The target is an 8-oxo-dGTP diphosphatase from Prolixibacteraceae, or possibly one domain of it: MIQVTCAIIIHQGKILVAQNNESSDHPFQWEFPGGKIKSGETEEACIVREIAEELNLTVKVVEALTPVEHNYKIKAIRLIPFVCELISGKIKLNDHNAVKWVTIDELDELDLAGADKVLMQLAENRDRLKKYAGKKMH

The starting binder is a 118-residue nanobody, numbered sequentially along its chain: QVQLVESGGGLVQPGGSLRLSCVDSRSIIGLSQANWYRQAPGKERELVAALDIVGGTEYADSVKGRFTISRDNAKNTVYLQMRDLKPEDTAVYYCNLQGEGKRGEEPWGQGTQVTVSS

The site spans target strand residues H11, K14, L86 to S88 and N97 to W101, with loop residues including Q12, K90, I91 and L93. The nanobody's CDR1 reaches H11, K14, K90 and W101, its CDR2 lies against H11, L86, I87, K90 and I91, and its CDR3 runs along the N97 to W101 strand. Every structure and binding outcome here comes from computation rather than experiment. All replacements are in the binder, and each design is built on and compared with the current lead, initially the starting sequence.

G99->A, in CDR3, decreases predicted affinity. The glycine's backbone hydrogen-bonds to target W101, and with alanine there is no reliable pose. The loop may need a backbone shape that only glycine adopts easily.

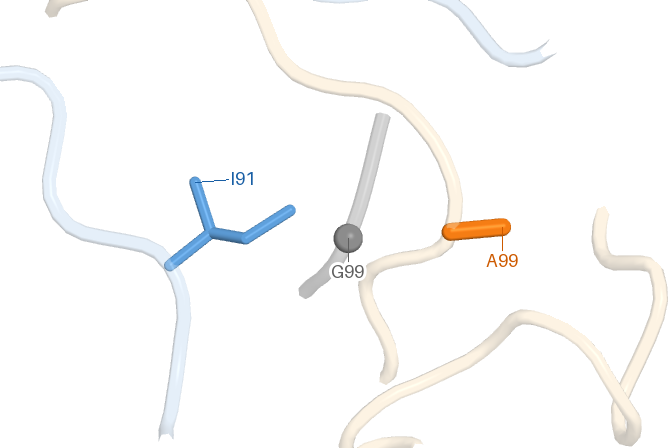
G99->A beside target I91, with the old side chain in gray, the new one in orange and the target in blue. Only one of the repeated predictions is pictured each time, with dashes for its possible hydrogen bonds; a bond that most other predictions lack is treated as absent in the text.

With I53->T/E100->F, the modelled interaction gets much weaker. In the current lead, CDR2's I53 packs against target H11, L86 and I91, while CDR3's E100 rests on target K100 and hydrogen-bonds to the W101 backbone. The design cannot be placed with confidence. Threonine offers less hydrophobic surface and phenylalanine has no polar side chain, so either could be responsible.

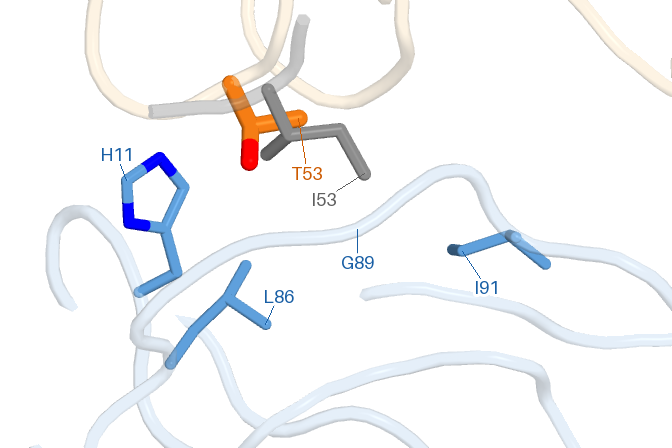
I53->T overlaid on the earlier pose, with target H11, L86, G89 and I91.

L31->D, in CDR1, ranks far lower. Leucine lies against target H11, K14 and W101, and its backbone hydrogen-bonds to W101. Aspartate yields no dependable pose despite the nearby lysine, which suggests that covering the rings of H11 and W101 matters more than offering a complementary charge.

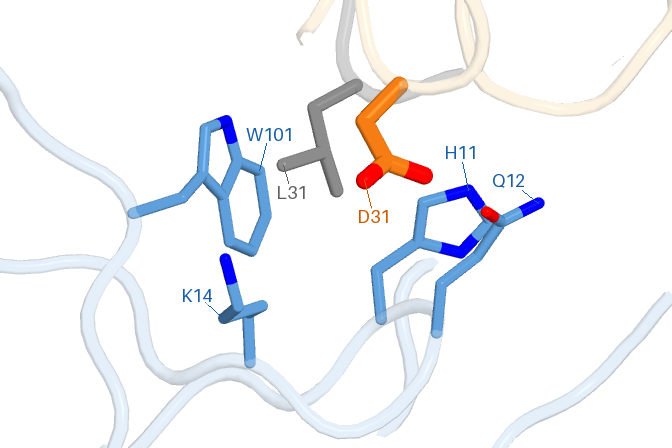
L31->D overlaid on the earlier pose, with target H11, Q12, K14 and W101.

R103->M, in CDR3, is predicted to stabilize the complex and becomes the current lead. Arginine packs on target L93 and shares a backbone hydrogen bond with N97. Methionine gives up that bond but contacts I91, L93 and V99, and binder Q33 gains packing against I91. A flexible, uncharged side chain probably suits this hydrophobic patch better than a charged one.

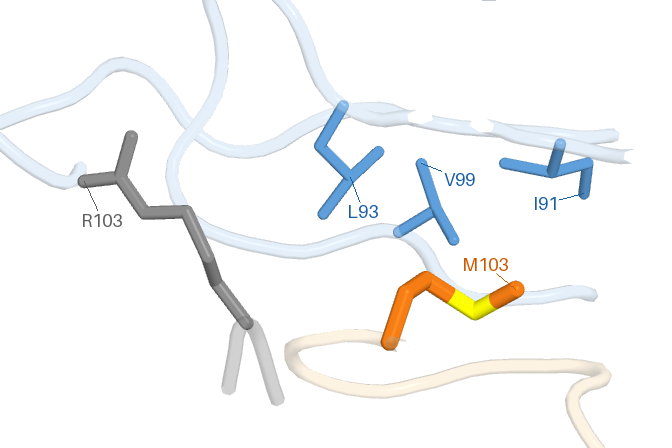
R103->M with target I91, L93 and V99, the old binder overlaid on the new pose.

A50->P/G99->R comes out far behind in the prediction. A50, in CDR2, only grazes target K90, and G99 supplies its backbone bond to target W101. No trustworthy pose emerges. The result agrees with the earlier loss of this glycine, but proline could also distort CDR2, and the effects cannot be separated.

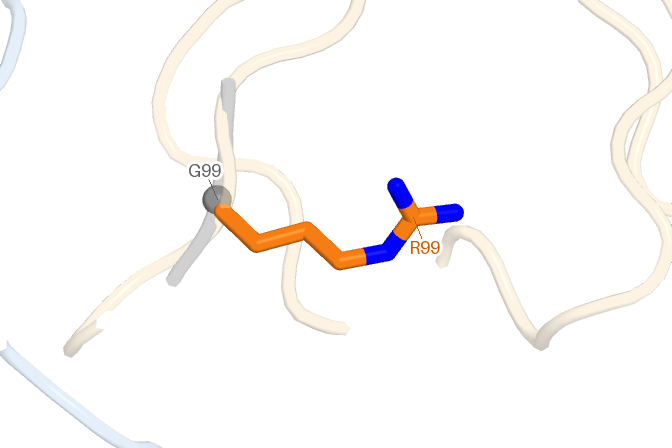
G99->R overlaid on the earlier pose, with no target residue near enough to draw.

Predicted affinity decreases sharply with Q33->M/E100->F, and the pose is uncertain. Q33, in CDR1, packs on target K90 and I91 and hydrogen-bonds to the I91 backbone, a bond that a methionine side chain is poorly equipped to make. E100->F again accompanies a large loss, but without a test of its own it remains only a suspect.

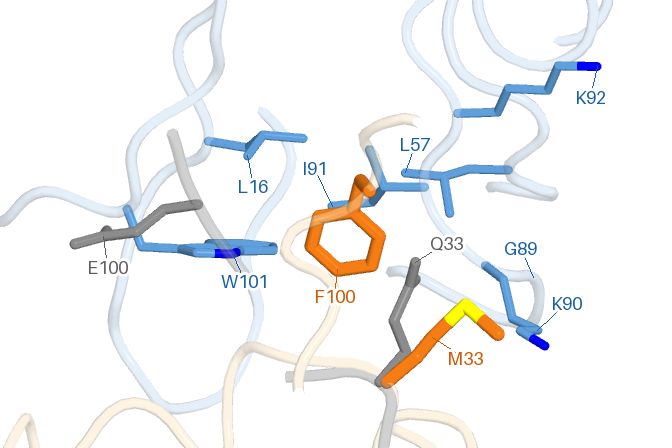
Q33->M/E100->F overlaid on the earlier pose, with target residues including K90, I91 and W101.

Q33->D/M103->P is predicted to destabilize the complex greatly. The model finds no convincing placement, and both replacements affect residues that contact target I91. Aspartate is shorter than glutamine and cannot donate a side-chain hydrogen bond, while proline lacks methionine's reach across I91, L93 and V99. Either may contribute.

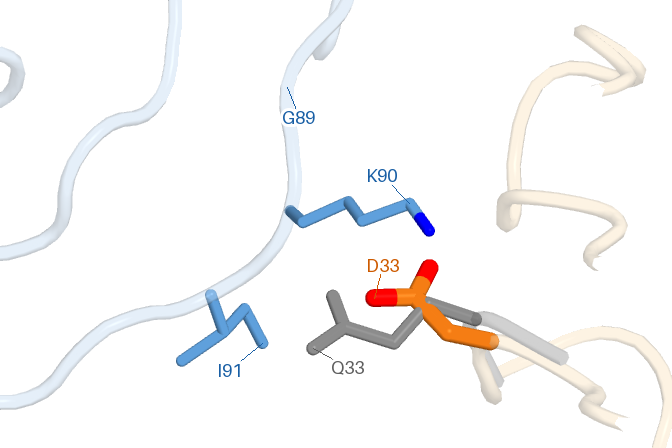
Q33->D with target G89, K90 and I91.

L31->P makes the modelled interaction much weaker. In the current lead, this leucine contacts target H11, Q12, K14 and W101 and keeps its backbone bond to W101. Proline is nonpolar too, but it has no backbone NH and restricts the loop's shape, which may be why no well-defined pose results.

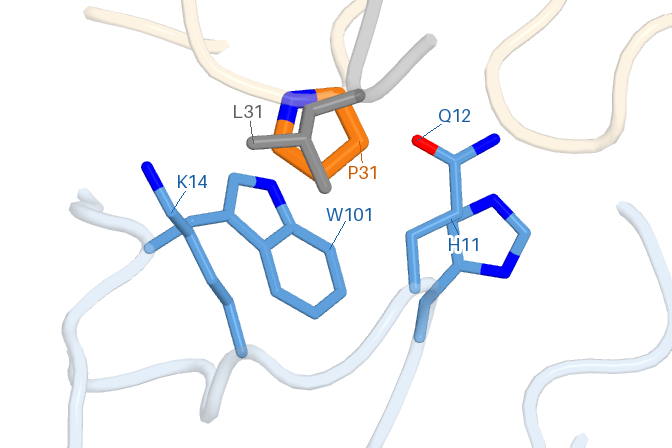
L31->P with target H11, Q12, K14 and W101.

K102->L, in CDR3, also ranks far lower. The lysine merely brushes target L93, N97 and A98, yet the leucine design has no reliable pose. These light contacts do not explain so large a loss.

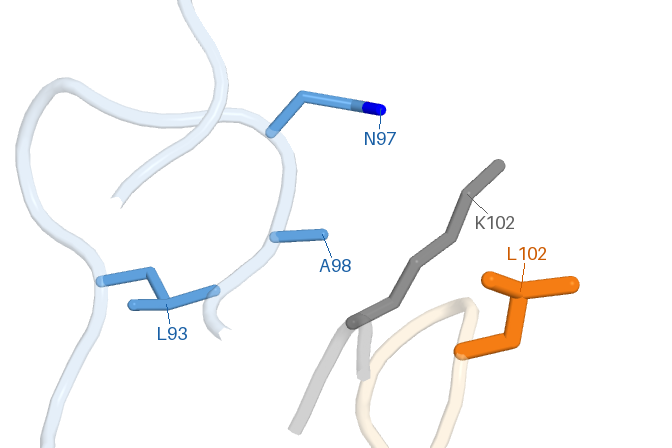
K102->L overlaid on the earlier pose, with target L93, N97 and A98.

For G30->S/G101->T, predicted affinity decreases steeply. Both glycines bind through their backbones, G30 in CDR1 to target H11 and G101 in CDR3 to target V99. Added side chains could disturb either arrangement, but the design lacks a credible pose and neither replacement is isolated.

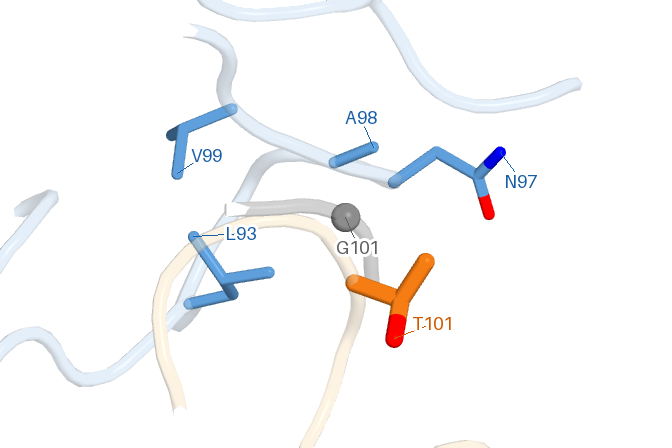
G101->T with target L93, N97, A98 and V99.

I53->L comes out ahead in the prediction and is carried forward. Leucine keeps the backbone bond to target H11 and the packing on L86 and I91. It stops packing on H11 but adds a backbone hydrogen bond with G89, while binder D52 gains contact with target K90. Moving the side chain's branch away from the backbone may let CDR2 settle against the target loop without sacrificing hydrophobic bulk.

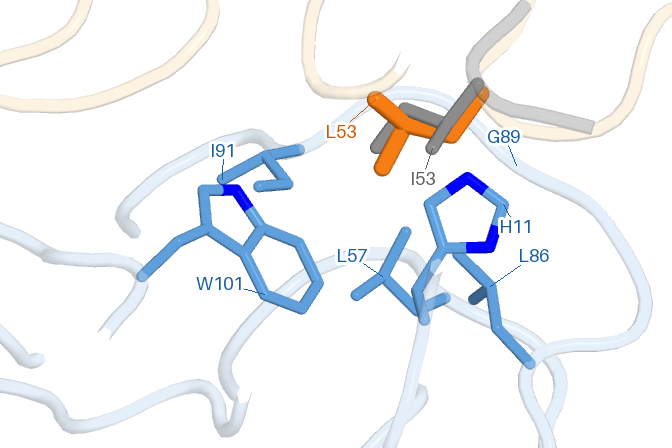
I53->L with target residues including H11, L86, G89 and I91.

The modelled interaction gets much weaker with G101->V. Valine retains the backbone bond with target V99 and adds packing on I91, L93 and V99. Binder K102 gains contact with target A98, and binder M103 a backbone bond with N97. However, binder G99 and E100 lose their hydrogen bonds to target W101, and M103 leaves I91. The valine seems to compete with the methionine for one patch and shift CDR3.

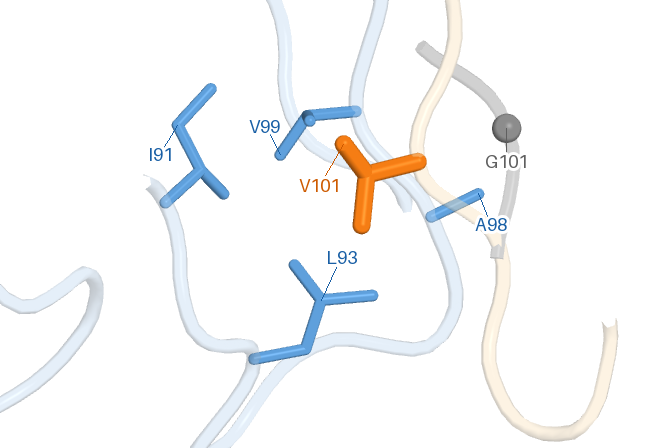
G101->V with target I91, L93, A98 and V99.

K102->I falls far behind in the prediction. Isoleucine still brushes target N97 and A98, losing only the lysine's faint contact with L93. As with leucine, the contacts leave the loss unexplained. This position may simply favor a polar or charged side chain.

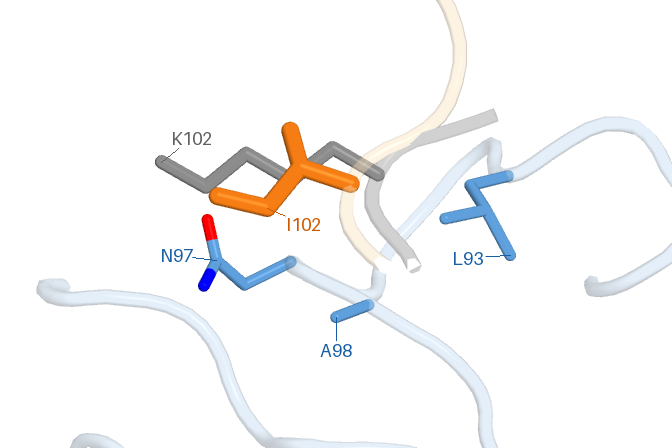
K102->I with target L93, N97 and A98.

G101->F is predicted to destabilize the complex severely. Like valine, phenylalanine packs on target I91, L93 and V99 and preserves the backbone bond with V99. Binder M103 again bonds to the target N97 backbone, but now loses both I91 and V99, and binder E100 loses its bond to target W101. The new packing apparently costs more in displaced neighbors than it returns.

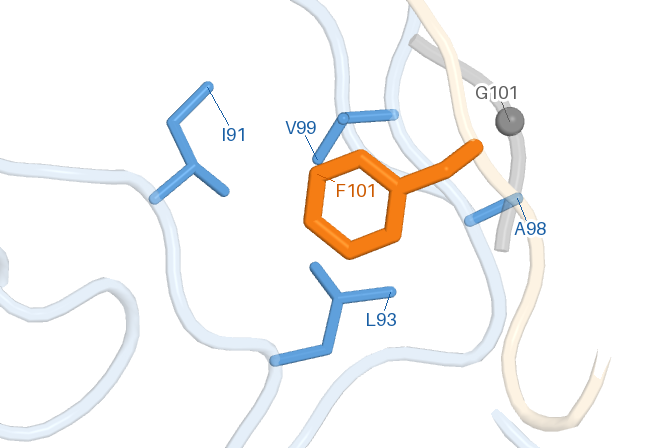
G101->F with target I91, L93, A98 and V99.

Predicted affinity increases with N35->D/G56->N, and both replacements join the current lead. At CDR1 position 35, a hydrogen bond to target K90 becomes a salt bridge. In CDR2, G56 has no steady contact, whereas asparagine lightly touches target I87 and S88, and binder V54 stops packing on S88. The charge pair is the likelier source of the gain, though neither replacement is tested alone.

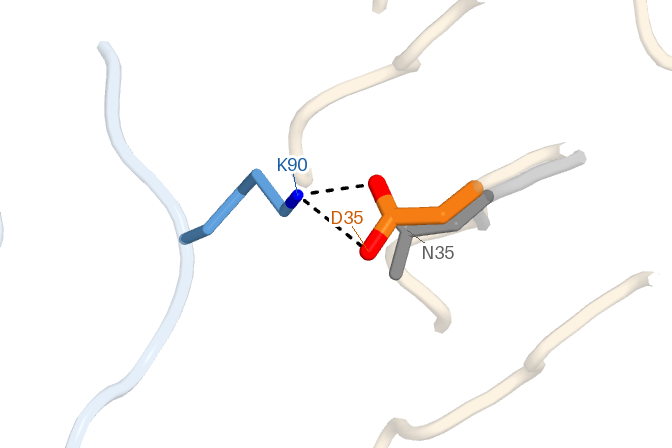
N35->D with target K90.

Repeated on this lead, G101->V ranks far lower. Valine once more occupies target I91, L93 and V99, while binder K102 meets target A98 and binder M103 leaves I91 for N97. The hydrogen bonds from binder G99 and E100 to target W101 disappear again, supporting the inference that a side chain here pushes CDR3 out of place.

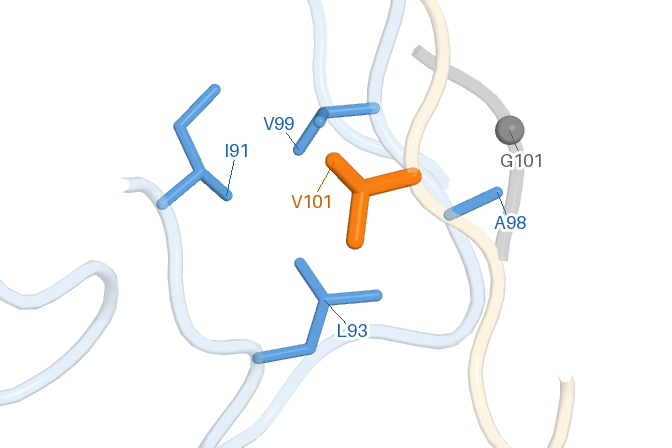
G101->V with target I91, L93, A98 and V99.

L31->P, revisited on the same lead, comes out behind in the prediction, this time with a defined pose. Proline keeps the leucine's contacts with target H11, Q12 and W101 and adds K14, but neighboring binder G30 loses its backbone bond to H11. Since the packing survives, the cost probably lies in CDR1's backbone geometry.

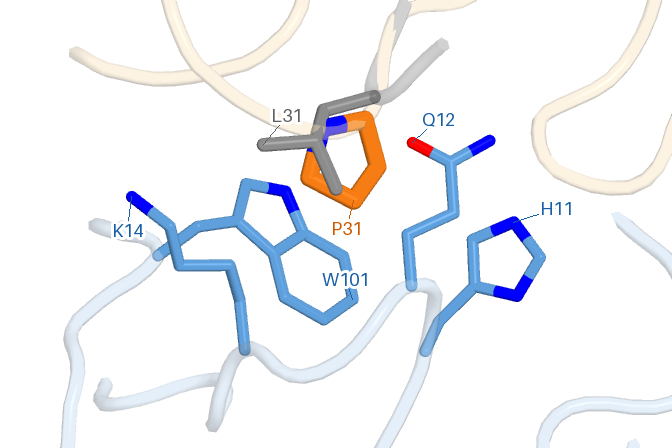
L31->P with target H11, Q12, K14 and W101.

The best design combines N35->D/I53->L/G56->N/R103->M and ranks far higher than the start, with moderate confidence in its predicted interface. Its sequence is: QVQLVESGGGLVQPGGSLRLSCVDSRSIIGLSQADWYRQAPGKERELVAALDLVGNTEYADSVKGRFTISRDNAKNTVYLQMRDLKPEDTAVYYCNLQGEGKMGEEPWGQGTQVTVSS

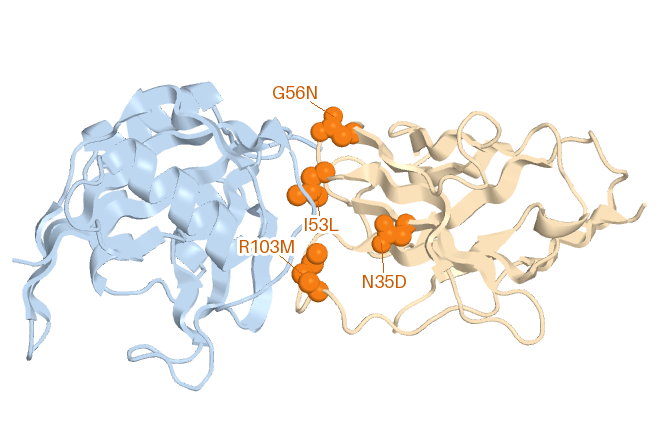
The final complex, with the target in pale blue, the binder in pale orange and side chains that differ from the start as orange spheres.

Against this target, the predictions favor hydrophobic side chains at particular binder positions: leucine at 31 on target H11 and W101, leucine at 53 on L86 and I91, and methionine at 103 across I91, L93 and V99. Binder V54, never varied, covers target L86 and I87. Around target K90 they favor polar partners, with aspartate at binder 35 for the salt bridge and glutamine at 33 for the I91 backbone, although both positions change only in paired replacements.

Backbone hydrogen bonds carry much of the rest. The predictions favor glycine at binder 99 and 101, which bond to target W101 and V99, and more tentatively support keeping binder G30 and E100. They disfavor aspartate or proline at 31, leucine or isoleucine in place of K102, and added bulk at 101, where extra packing comes at the expense of CDR3's existing hold on the target.